# Mutating a helical minibinder against a HEPN domain protein

The starting design is a 68-residue minibinder that lays its first helix along a largely helical face of its target, a HEPN domain-containing protein from Nostocales, with a loop and a second helix adding contacts alongside. All structures and binding effects here are predicted rather than measured, and may be mistaken.

Target sequence: MAIPFTDREMEKAWSQNLCAYKNSQETSRTNAHRLLLFYAVECGLKAILMKRKGHKRSDSCTDISECQHNINKLLDCLGAGGSLNLPEIFISEVFDTRNNKEERKLNSGQINQMWRYGGKVISIVTQKQKASDEDIENKLLAISKWIMGEIERL

Starting design: SDEEEKREIRRALKEARDMAATLEIIIPFDIAEAKPGNEDDEEEIREMKSQLSDERDAIEDLERRLAQ

Predicted complex (target, then binder):
Amino acid sequence: MAIPFTDREMEKAWSQNLCAYKNSQETSRTNAHRLLLFYAVECGLKAILMKRKGHKRSDSCTDISECQHNINKLLDCLGAGGSLNLPEIFISEVFDTRNNKEERKLNSGQINQMWRYGGKVISIVTQKQKASDEDIENKLLAISKWIMGEIERL
Amino acid sequence: SDEEEKREIRRALKEARDMAATLEIIIPFDIAEAKPGNEDDEEEIREMKSQLSDERDAIEDLERRLAQ
């Protein structure tokens, strides 16, 4: 049985992880810091979802279990608008068993795995626009500002 | 050069320390959210714990190499 978190505990996880992220220097941030920001954003979105739906416990909120780590699904559940959505990305290529380059495409629910294992953002899938880890980090920061505004209205 | 090697070791050390610190923060929360008996959740936790152990080992090795 999963341990239920309260909406207050989820919000606390949001603020503590964001604070830990912000305590790092911008010029020295690594993928570990980006992962921490991803996790903070996830917790913040879940906290808003629980508070809006009146769920005091995370195990009572089916939207949380259905969304898991997918930031865009969480944003959609909250009606945040498409401008905040994380894009699909291509990360660094690998070679298949025939020595051909293999493109690796990730959606918004897979970005945390990439940063955990040292992958690098190469481009946004739309028109293969060149992009970086910092570009995705900045999109997560935009979501974090939206979260701060929503929590203040609650 | 020796200076270039030490710069690479320091960069690798920073990356390993940062990842270990982050995993120490998120693993307990992930454990608490996991559904008991869910294979995907249990595998993710195992992978994160294994990675934390590997990062700690790497830190020890890199610190030793830097001290030489």
């Amino acid at each position: 049985m999963a341990i239920p978190f309260t909406d207050r505990e989820m919000e606390k996880a949001w603020s503590q992880n964001l604070c830990a992220y912000k305590n790092s220097q911008e010029t020295s941030r690594t993928n570990a810091h980006r992962l921490l920001l991803f996790y903070a954003v996830e917790c913040g979105l879940k906290a808003i979802l629980m508070k809006r739906k009146g769920h005091k416990r995370s195990d009572s909120c089916t939207d949380i279990s259905e969304c898991q780590h997918n930031i865009n699904k969480l944003l959609d559940c909250l009606g945040a608008g498409g401008s905040l959505n994380l894009p699909e990305i291509f990360i660094s290529e690998v070679f298949d068993t025939r020595n051909n380059k293999e493109e690796r495409k990730l959606n918004s629910g897979q970005i945390n795995q990439m940063w955990r294992y040292g992958g690098k953002v190469i481009s946004i899938v739309t028109q293969k626009q060149k992009a970086s880890d910092e570009d995705i980090e900045n999109k997560l920061l935009a979501i974090s500002k939206w979260i701060m505004g929503e929590i203040e209205r609650l | 050069s020796d200076e270039e090697e030490k710069r690479e070791i320091r960069r690798a050390l920073k990356e390993a320390r940062d990842m270990a610190a982050t995993l120490e923060i998120i693993i307990p929360f992930d454990i608490a959210e996991a559904k008991p008996g869910n294979e995907d959740d249990e595998e993710e936790i195992r992978e994160m714990k294994s990675q934390l152990s590997d990062e700690r080992d790497a830190i020890e090795d890199l610190e030793r190499r830097l001290a030489q």

Early in helix 1, binder K14 and D18 hydrogen-bond to the target's S28 backbone and T30, respectively. Binder M19, T22, I25 and I26 then cover a hydrophobic strip formed by target A32, L35, L36 and Y39. Farther along, binder F29 sits among target F5, M10, Y39 and C43, binder A32 lies against target I3 and F5, and binder E33 forms a salt bridge with target K46. From helix 2, binder E44 hydrogen-bonds to target H69, while binder E47, M48 and Q51 gather around target R116.

Each step mutates the best design so far, called the template, and is compared with it.

1. With K35->R, the predicted hold of the binder on the target tightens. The lysine in this binder loop only grazes target A2 and S65, whereas arginine rests against target S65 and Q68. Its broad, flat guanidinium group probably offers more surface to these polar residues. Elsewhere, binder E33 gains packing with target K46, and binder E47 loses its salt bridge to target R116. R35 enters the template.

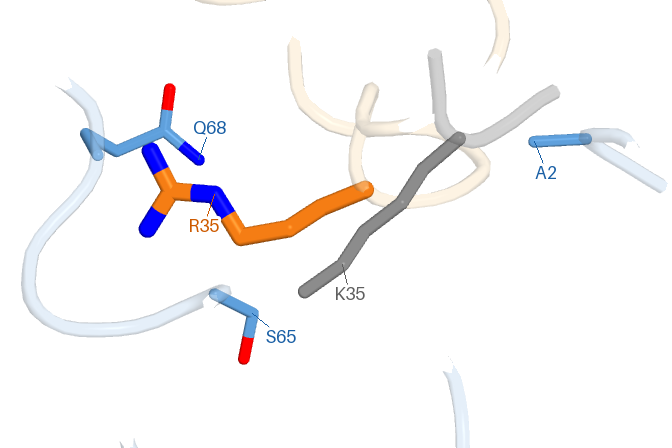
K35->R beside target A2, S65 and Q68, with the old side chain in gray, the new one in orange and target residues in blue. Throughout, dashed lines are the polar contacts of just the one model drawn; some don't hold up in repeat predictions, and the text doesn't count them.

2. With F29->D, the binder is predicted to grip the target less well. In the template, this helix 1 phenylalanine touches the rings of target F5 and Y39. Aspartate stays against Y39 and hydrogen-bonds to it, but no longer reaches F5. A small charged group seems a poor substitute for a ring in these aromatic surroundings, even with an added hydrogen bond. The template keeps F29.

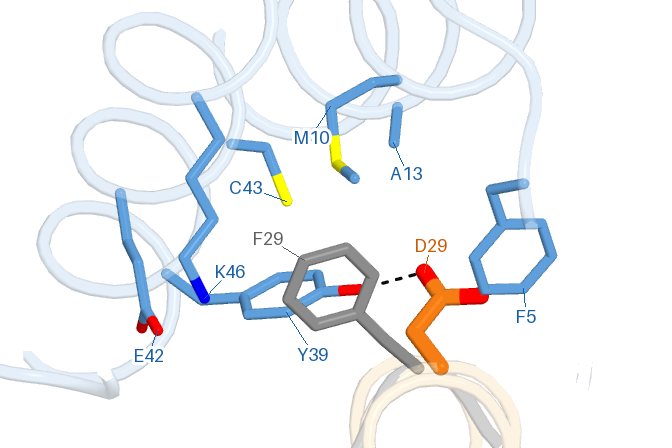
F29->D among target F5, Y39, E42 and K46.

3. The expected consequence of F29->Y is preserved binding. Tyrosine retains the contact with target F5 and exchanges target Y39 for A13, while its hydroxyl finds no partner on the target. Binder E47 also regains its salt bridge to target R116. Keeping the ring appears sufficient to maintain binding, but with no clear gain the template is unchanged.

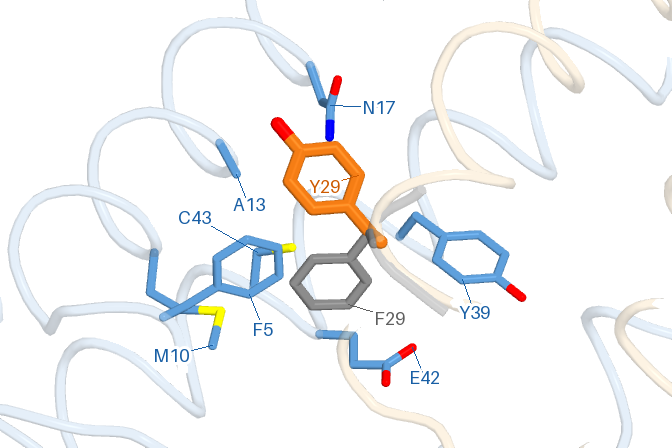
F29->Y near target F5, A13 and Y39.

4. The E33->M variant outperforms the template in predicted binding. Near the end of helix 1, the glutamate pairs with target K46 but also lies close to the negative charge of target E42. Methionine gives up the salt bridge and lies against target M10 and K46, so the likely benefit is nonpolar contact together with relief from repulsion. Binder E47 and Q51 also gain polar bonds to target R116. M33 is carried forward.

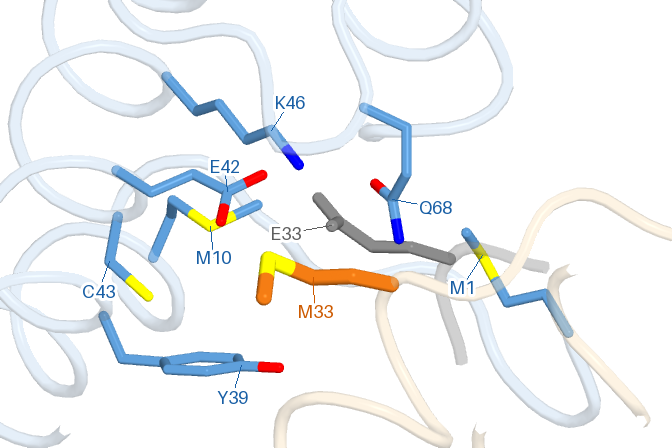
E33->M with target M10, E42 and K46 nearby.

5. M33->D probably impairs binding, according to the prediction. Aspartate restores the salt bridge to target K46, but brings a negative charge back beside target E42 and loses methionine's contact with target M10. A new hydrogen bond from binder R35 to target Q68 does not compensate. Both acids fare worse than methionine here, suggesting that a salt bridge must be judged together with the charges around it. M33 stays.

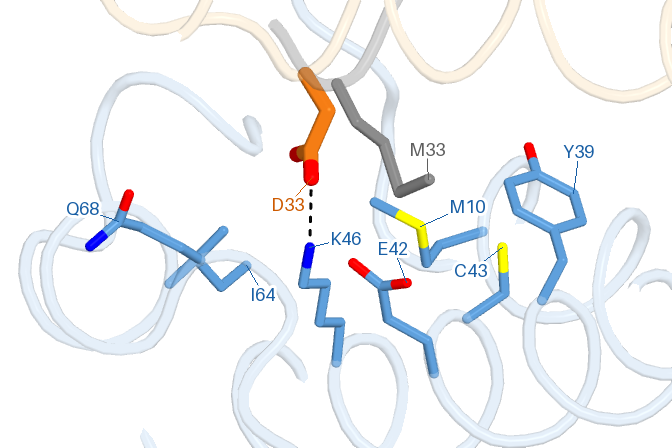
M33->D beside target M10, E42, K46 and Q68.

6. With I26->F and F29->L, the binder's predicted hold loosens greatly. In the template, binder I26 touches target L35 and Y39, and binder F29, one helical turn away, touches target F5 and A13. The double mutant cannot be placed reliably on the target, so there are no new contacts to explain the loss, and neither mutation can be singled out. Both are discarded.

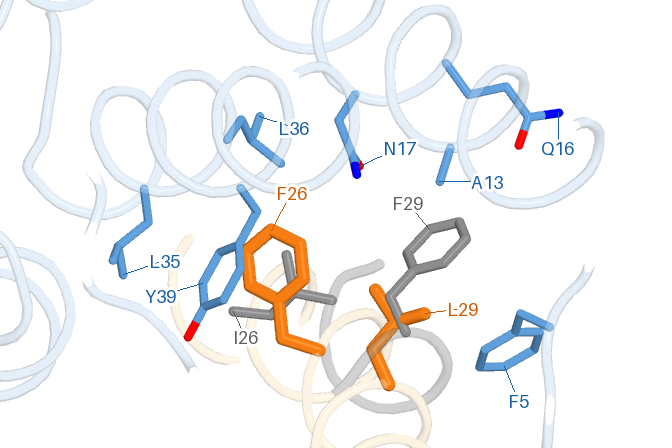
I26->F and F29->L with target F5, A13, L35 and Y39.

7. With A32->F and M33->I, the binder is expected to grip the target less well. Binder A32 touches target F5, and phenylalanine extends this to target I3. Isoleucine at binder position 33 keeps target M10 and adds F5 and Q68, but loses K46. The additional contacts do not explain the decline, and either mutation could be responsible. The template keeps A32 and M33.

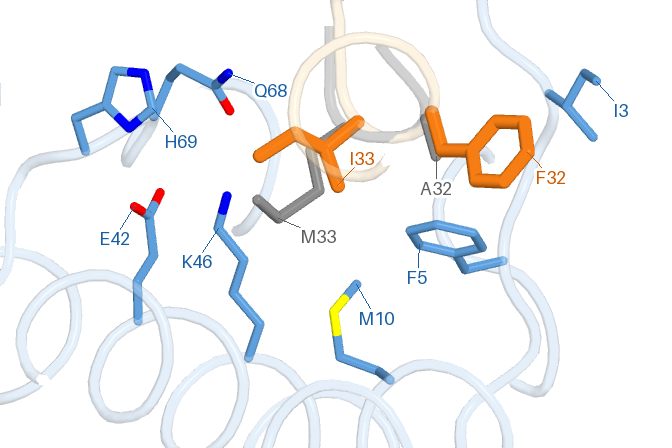
A32->F and M33->I near target I3, F5, M10, K46 and Q68.

8. The D30->Y variant falls short of the template in computed binding. This helix 1 aspartate makes only glancing contact with target Y39, Q68 and H69. Tyrosine settles against target Y39 and H69 and hydrogen-bonds to target E42 and N112, while binder M33 loses touch with target K46. The ring may disturb neighboring packing, although the contacts give no clear cause. D30 stays.

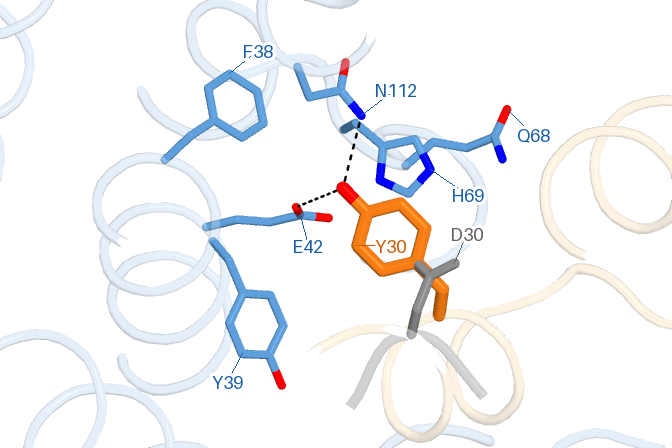
D30->Y among target Y39, E42, H69 and N112.

9. I26->Y is predicted to impair binding severely. Isoleucine sits against target L35 and Y39 in the hydrophobic strip. Tyrosine keeps Y39 but leaves L35, reaching out to hydrogen-bond with target E42 and H69. Meanwhile binder D18, T22 and I25 lose their packing with target H33, A32 and L36, respectively. The larger side chain seems to unseat helix 1 over several turns, a cost its new hydrogen bonds cannot repay. The template retains I26.

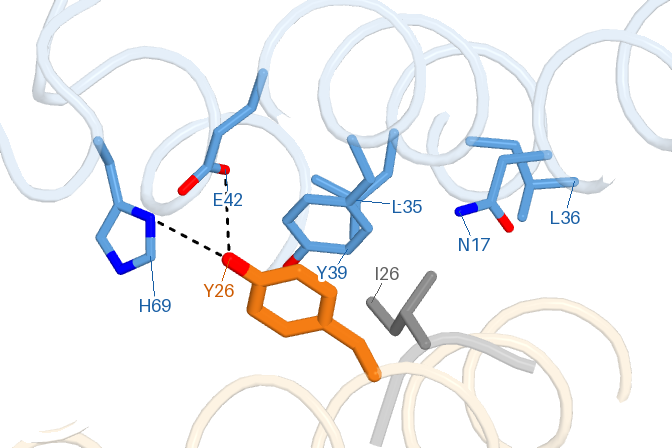
I26->Y beside target L35, Y39, E42 and H69.

10. With T22->V and E47->D, the modelled hold on the target tightens. In helix 1, valine gives up threonine's hydrogen bond to the backbone of target A32 but keeps the contacts with target A32, L35 and L36. In helix 2, the shorter aspartate loses the salt bridge to target R116 and hardly reaches the target. Valine resembles threonine in shape and plausibly suits the nonpolar strip better, but neither mutation is tested alone, so the credit cannot be assigned. Both enter the template.

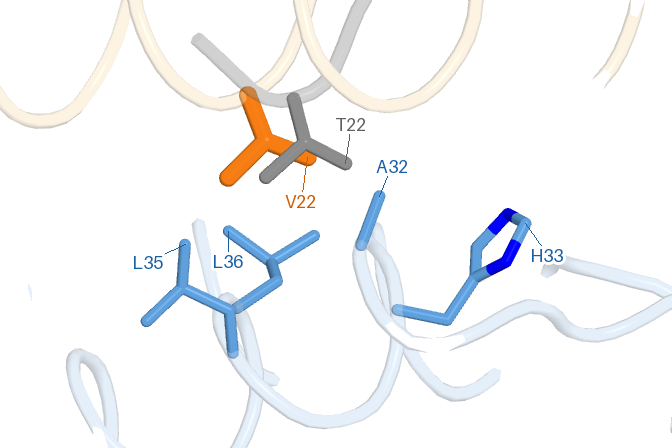
T22->V against target A32, H33, L35 and L36.

11. With F29->Y, the binder is predicted to grip the target better. Phenylalanine in this template touches target F5, A13 and Y39. Tyrosine fits among target F5, Y39, E42 and C43 and hydrogen-bonds to target E42 and K46. The same mutation is neutral in step 3, where those bonds are absent. The template has since gained V22, M33 and D47, and one possibility is that removing binder E33 leaves the target's charged pair available to the hydroxyl. Y29 is carried forward.

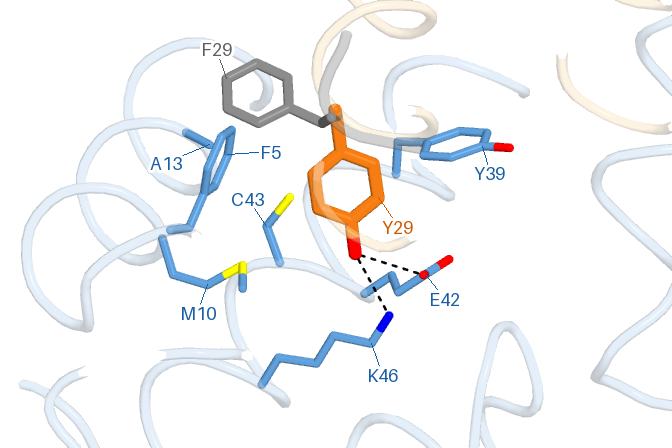
F29->Y among target F5, Y39, E42, C43 and K46.

12. The computed consequence of A32->V with R35->S is weakened binding. Valine touches target F5 just as alanine does, but serine in the binder loop loses arginine's contacts with target S65 and Q68, including a hydrogen bond to Q68. Binder Y29 also slips away from target E42 and C43. Losing the loop contacts is a plausible cause, consistent with step 1, though valine may contribute. Neither mutation is kept.

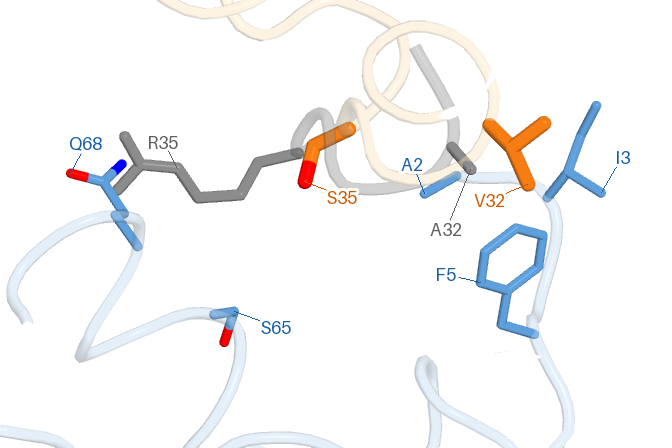
A32->V and R35->S near target I3, F5, S65 and Q68.

13. The variant with A32->Y and E44->R falls far below the template in predicted binding. Tyrosine adds target I3 to alanine's contact with target F5. In helix 2, arginine loses glutamate's hydrogen bond to target H69 and only brushes that residue. The charge reversal may remove a useful attachment, or the ring may fit poorly at binder position 32; this pair cannot distinguish the two. The template is unchanged.

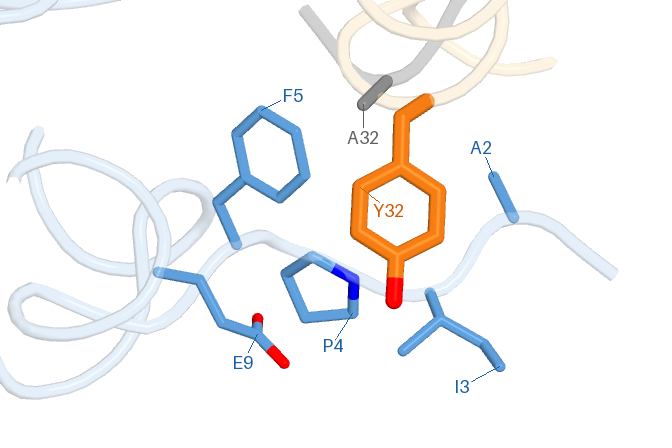
A32->Y beside target I3, P4, F5 and E9.

14. L23->G is expected to impair binding sharply. The leucine only skims target R116, and glycine makes no lasting contact, so the direct loss is small. Farther away, however, binder K14 and D18 lose their hydrogen bonds to target S28 and T30. Glycine is flexible and a poor helix former, so it probably destabilizes helix 1 or removes packing within the binder. L23 stays.

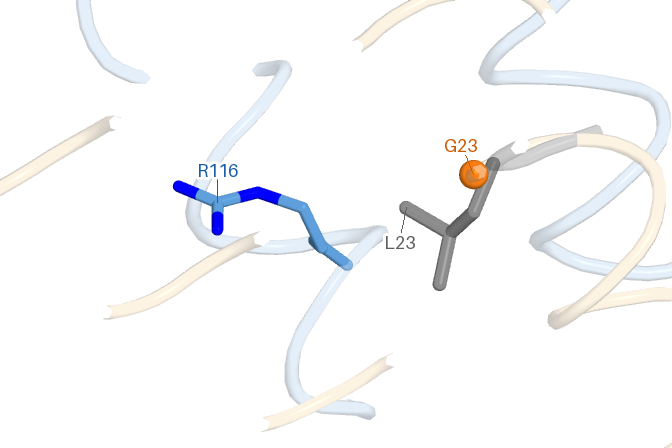
L23->G near target R116.

15. With M33->A, the predicted hold loosens. Methionine reaches target F5 and M10, whereas alanine is too short to stay in contact with the target. Binder A32 gains a backbone hydrogen bond to target I3, but this does not offset the loss. Together with steps 4 and 5, the result suggests that position 33 benefits from nonpolar reach as well as from the absence of a negative charge. The template keeps M33.

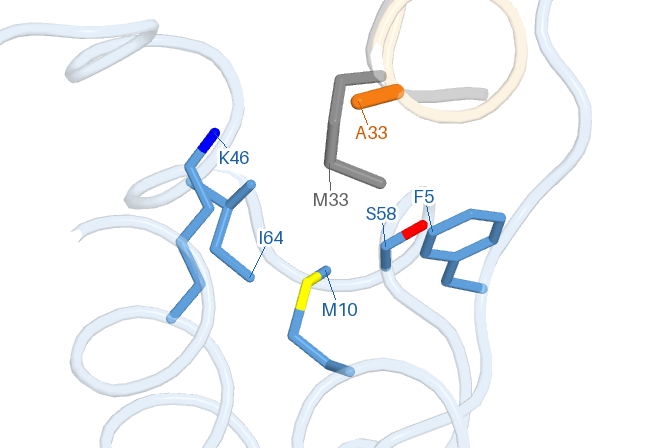
M33->A with target F5, M10, K46 and S58.

16. With K14->H, the modelled binder grips the target less well. Early in helix 1, lysine both lies against target S28 and hydrogen-bonds to its backbone. Histidine keeps the bond but loses the packing. Binder M19 also loses target L35, while binder I25 gains target L36. The long, flexible lysine may follow this target loop more closely than a rigid ring can. K14 is retained.

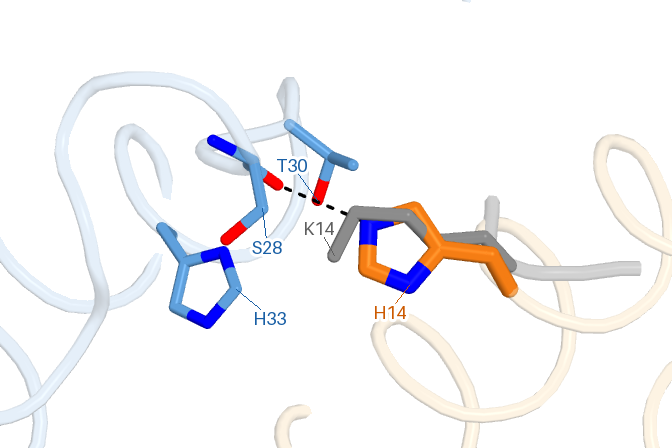
K14->H beside target S28, T30 and H33.

17. The predicted consequence of A32->R is strengthened binding. Alanine touches only target F5. Arginine preserves that contact, hydrogen-bonds to the backbone of target I3 and P4, and forms a salt bridge with target E9. Its hydrocarbon stem and charged tip seem well matched to a patch that offers a ring, exposed backbone and an acid. Binder I25 and M33 also gain contact with target L36 and K46, respectively. R32 enters the template.

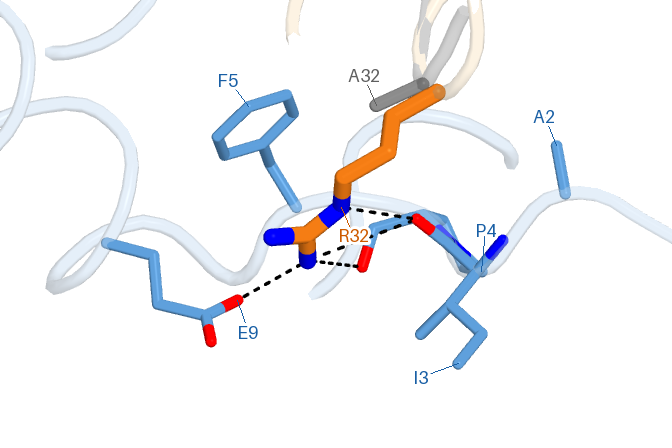
A32->R among target I3, P4, F5 and E9.

The best design is the template after step 17, which carries T22->V, F29->Y, A32->R, E33->M, K35->R and E47->D. It is predicted to bind far better than the starting design, and its interface is modelled with confidence.

Final design: SDEEEKREIRRALKEARDMAAVLEIIIPYDIRMARPGNEDDEEEIRDMKSQLSDERDAIEDLERRLAQ

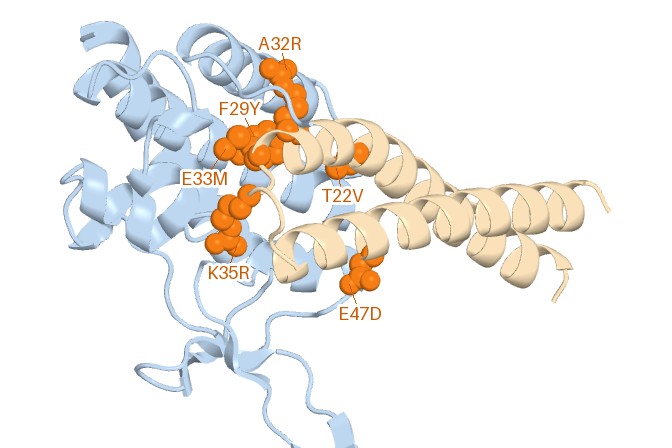
The final complex, with the target in pale blue, the binder in pale orange and side chains that differ from the start as orange spheres.

The predictions favor a binder whose first helix lies closely along the target's hydrophobic strip. Binder M19, V22, I25 and I26 supply the nonpolar surface, although the support for V22 comes only in combination with D47. Toward the end of that helix, the favored residues are an aromatic at 29, preferably tyrosine when it can reach target E42 and K46; arginine at 32, for target E9 and the nearby backbone; and a long, uncharged methionine at 33. Binder K14 and R35 attach the two ends of this stretch, at target S28 and at target S65 and Q68. Helix 2 adds binder E44 against target H69, and binder M48 and Q51 against target R116.

The predictions disfavor acids at binder positions 29 and 33, alanine at 33, histidine at 14, tyrosine at 30 and, most strongly, tyrosine at 26 or glycine at 23. Larger hydrophobic residues at 32, serine at 35 and arginine at 44 also warrant caution, though each appears only in a double mutant. New polar bonds are most promising where the existing packing is preserved.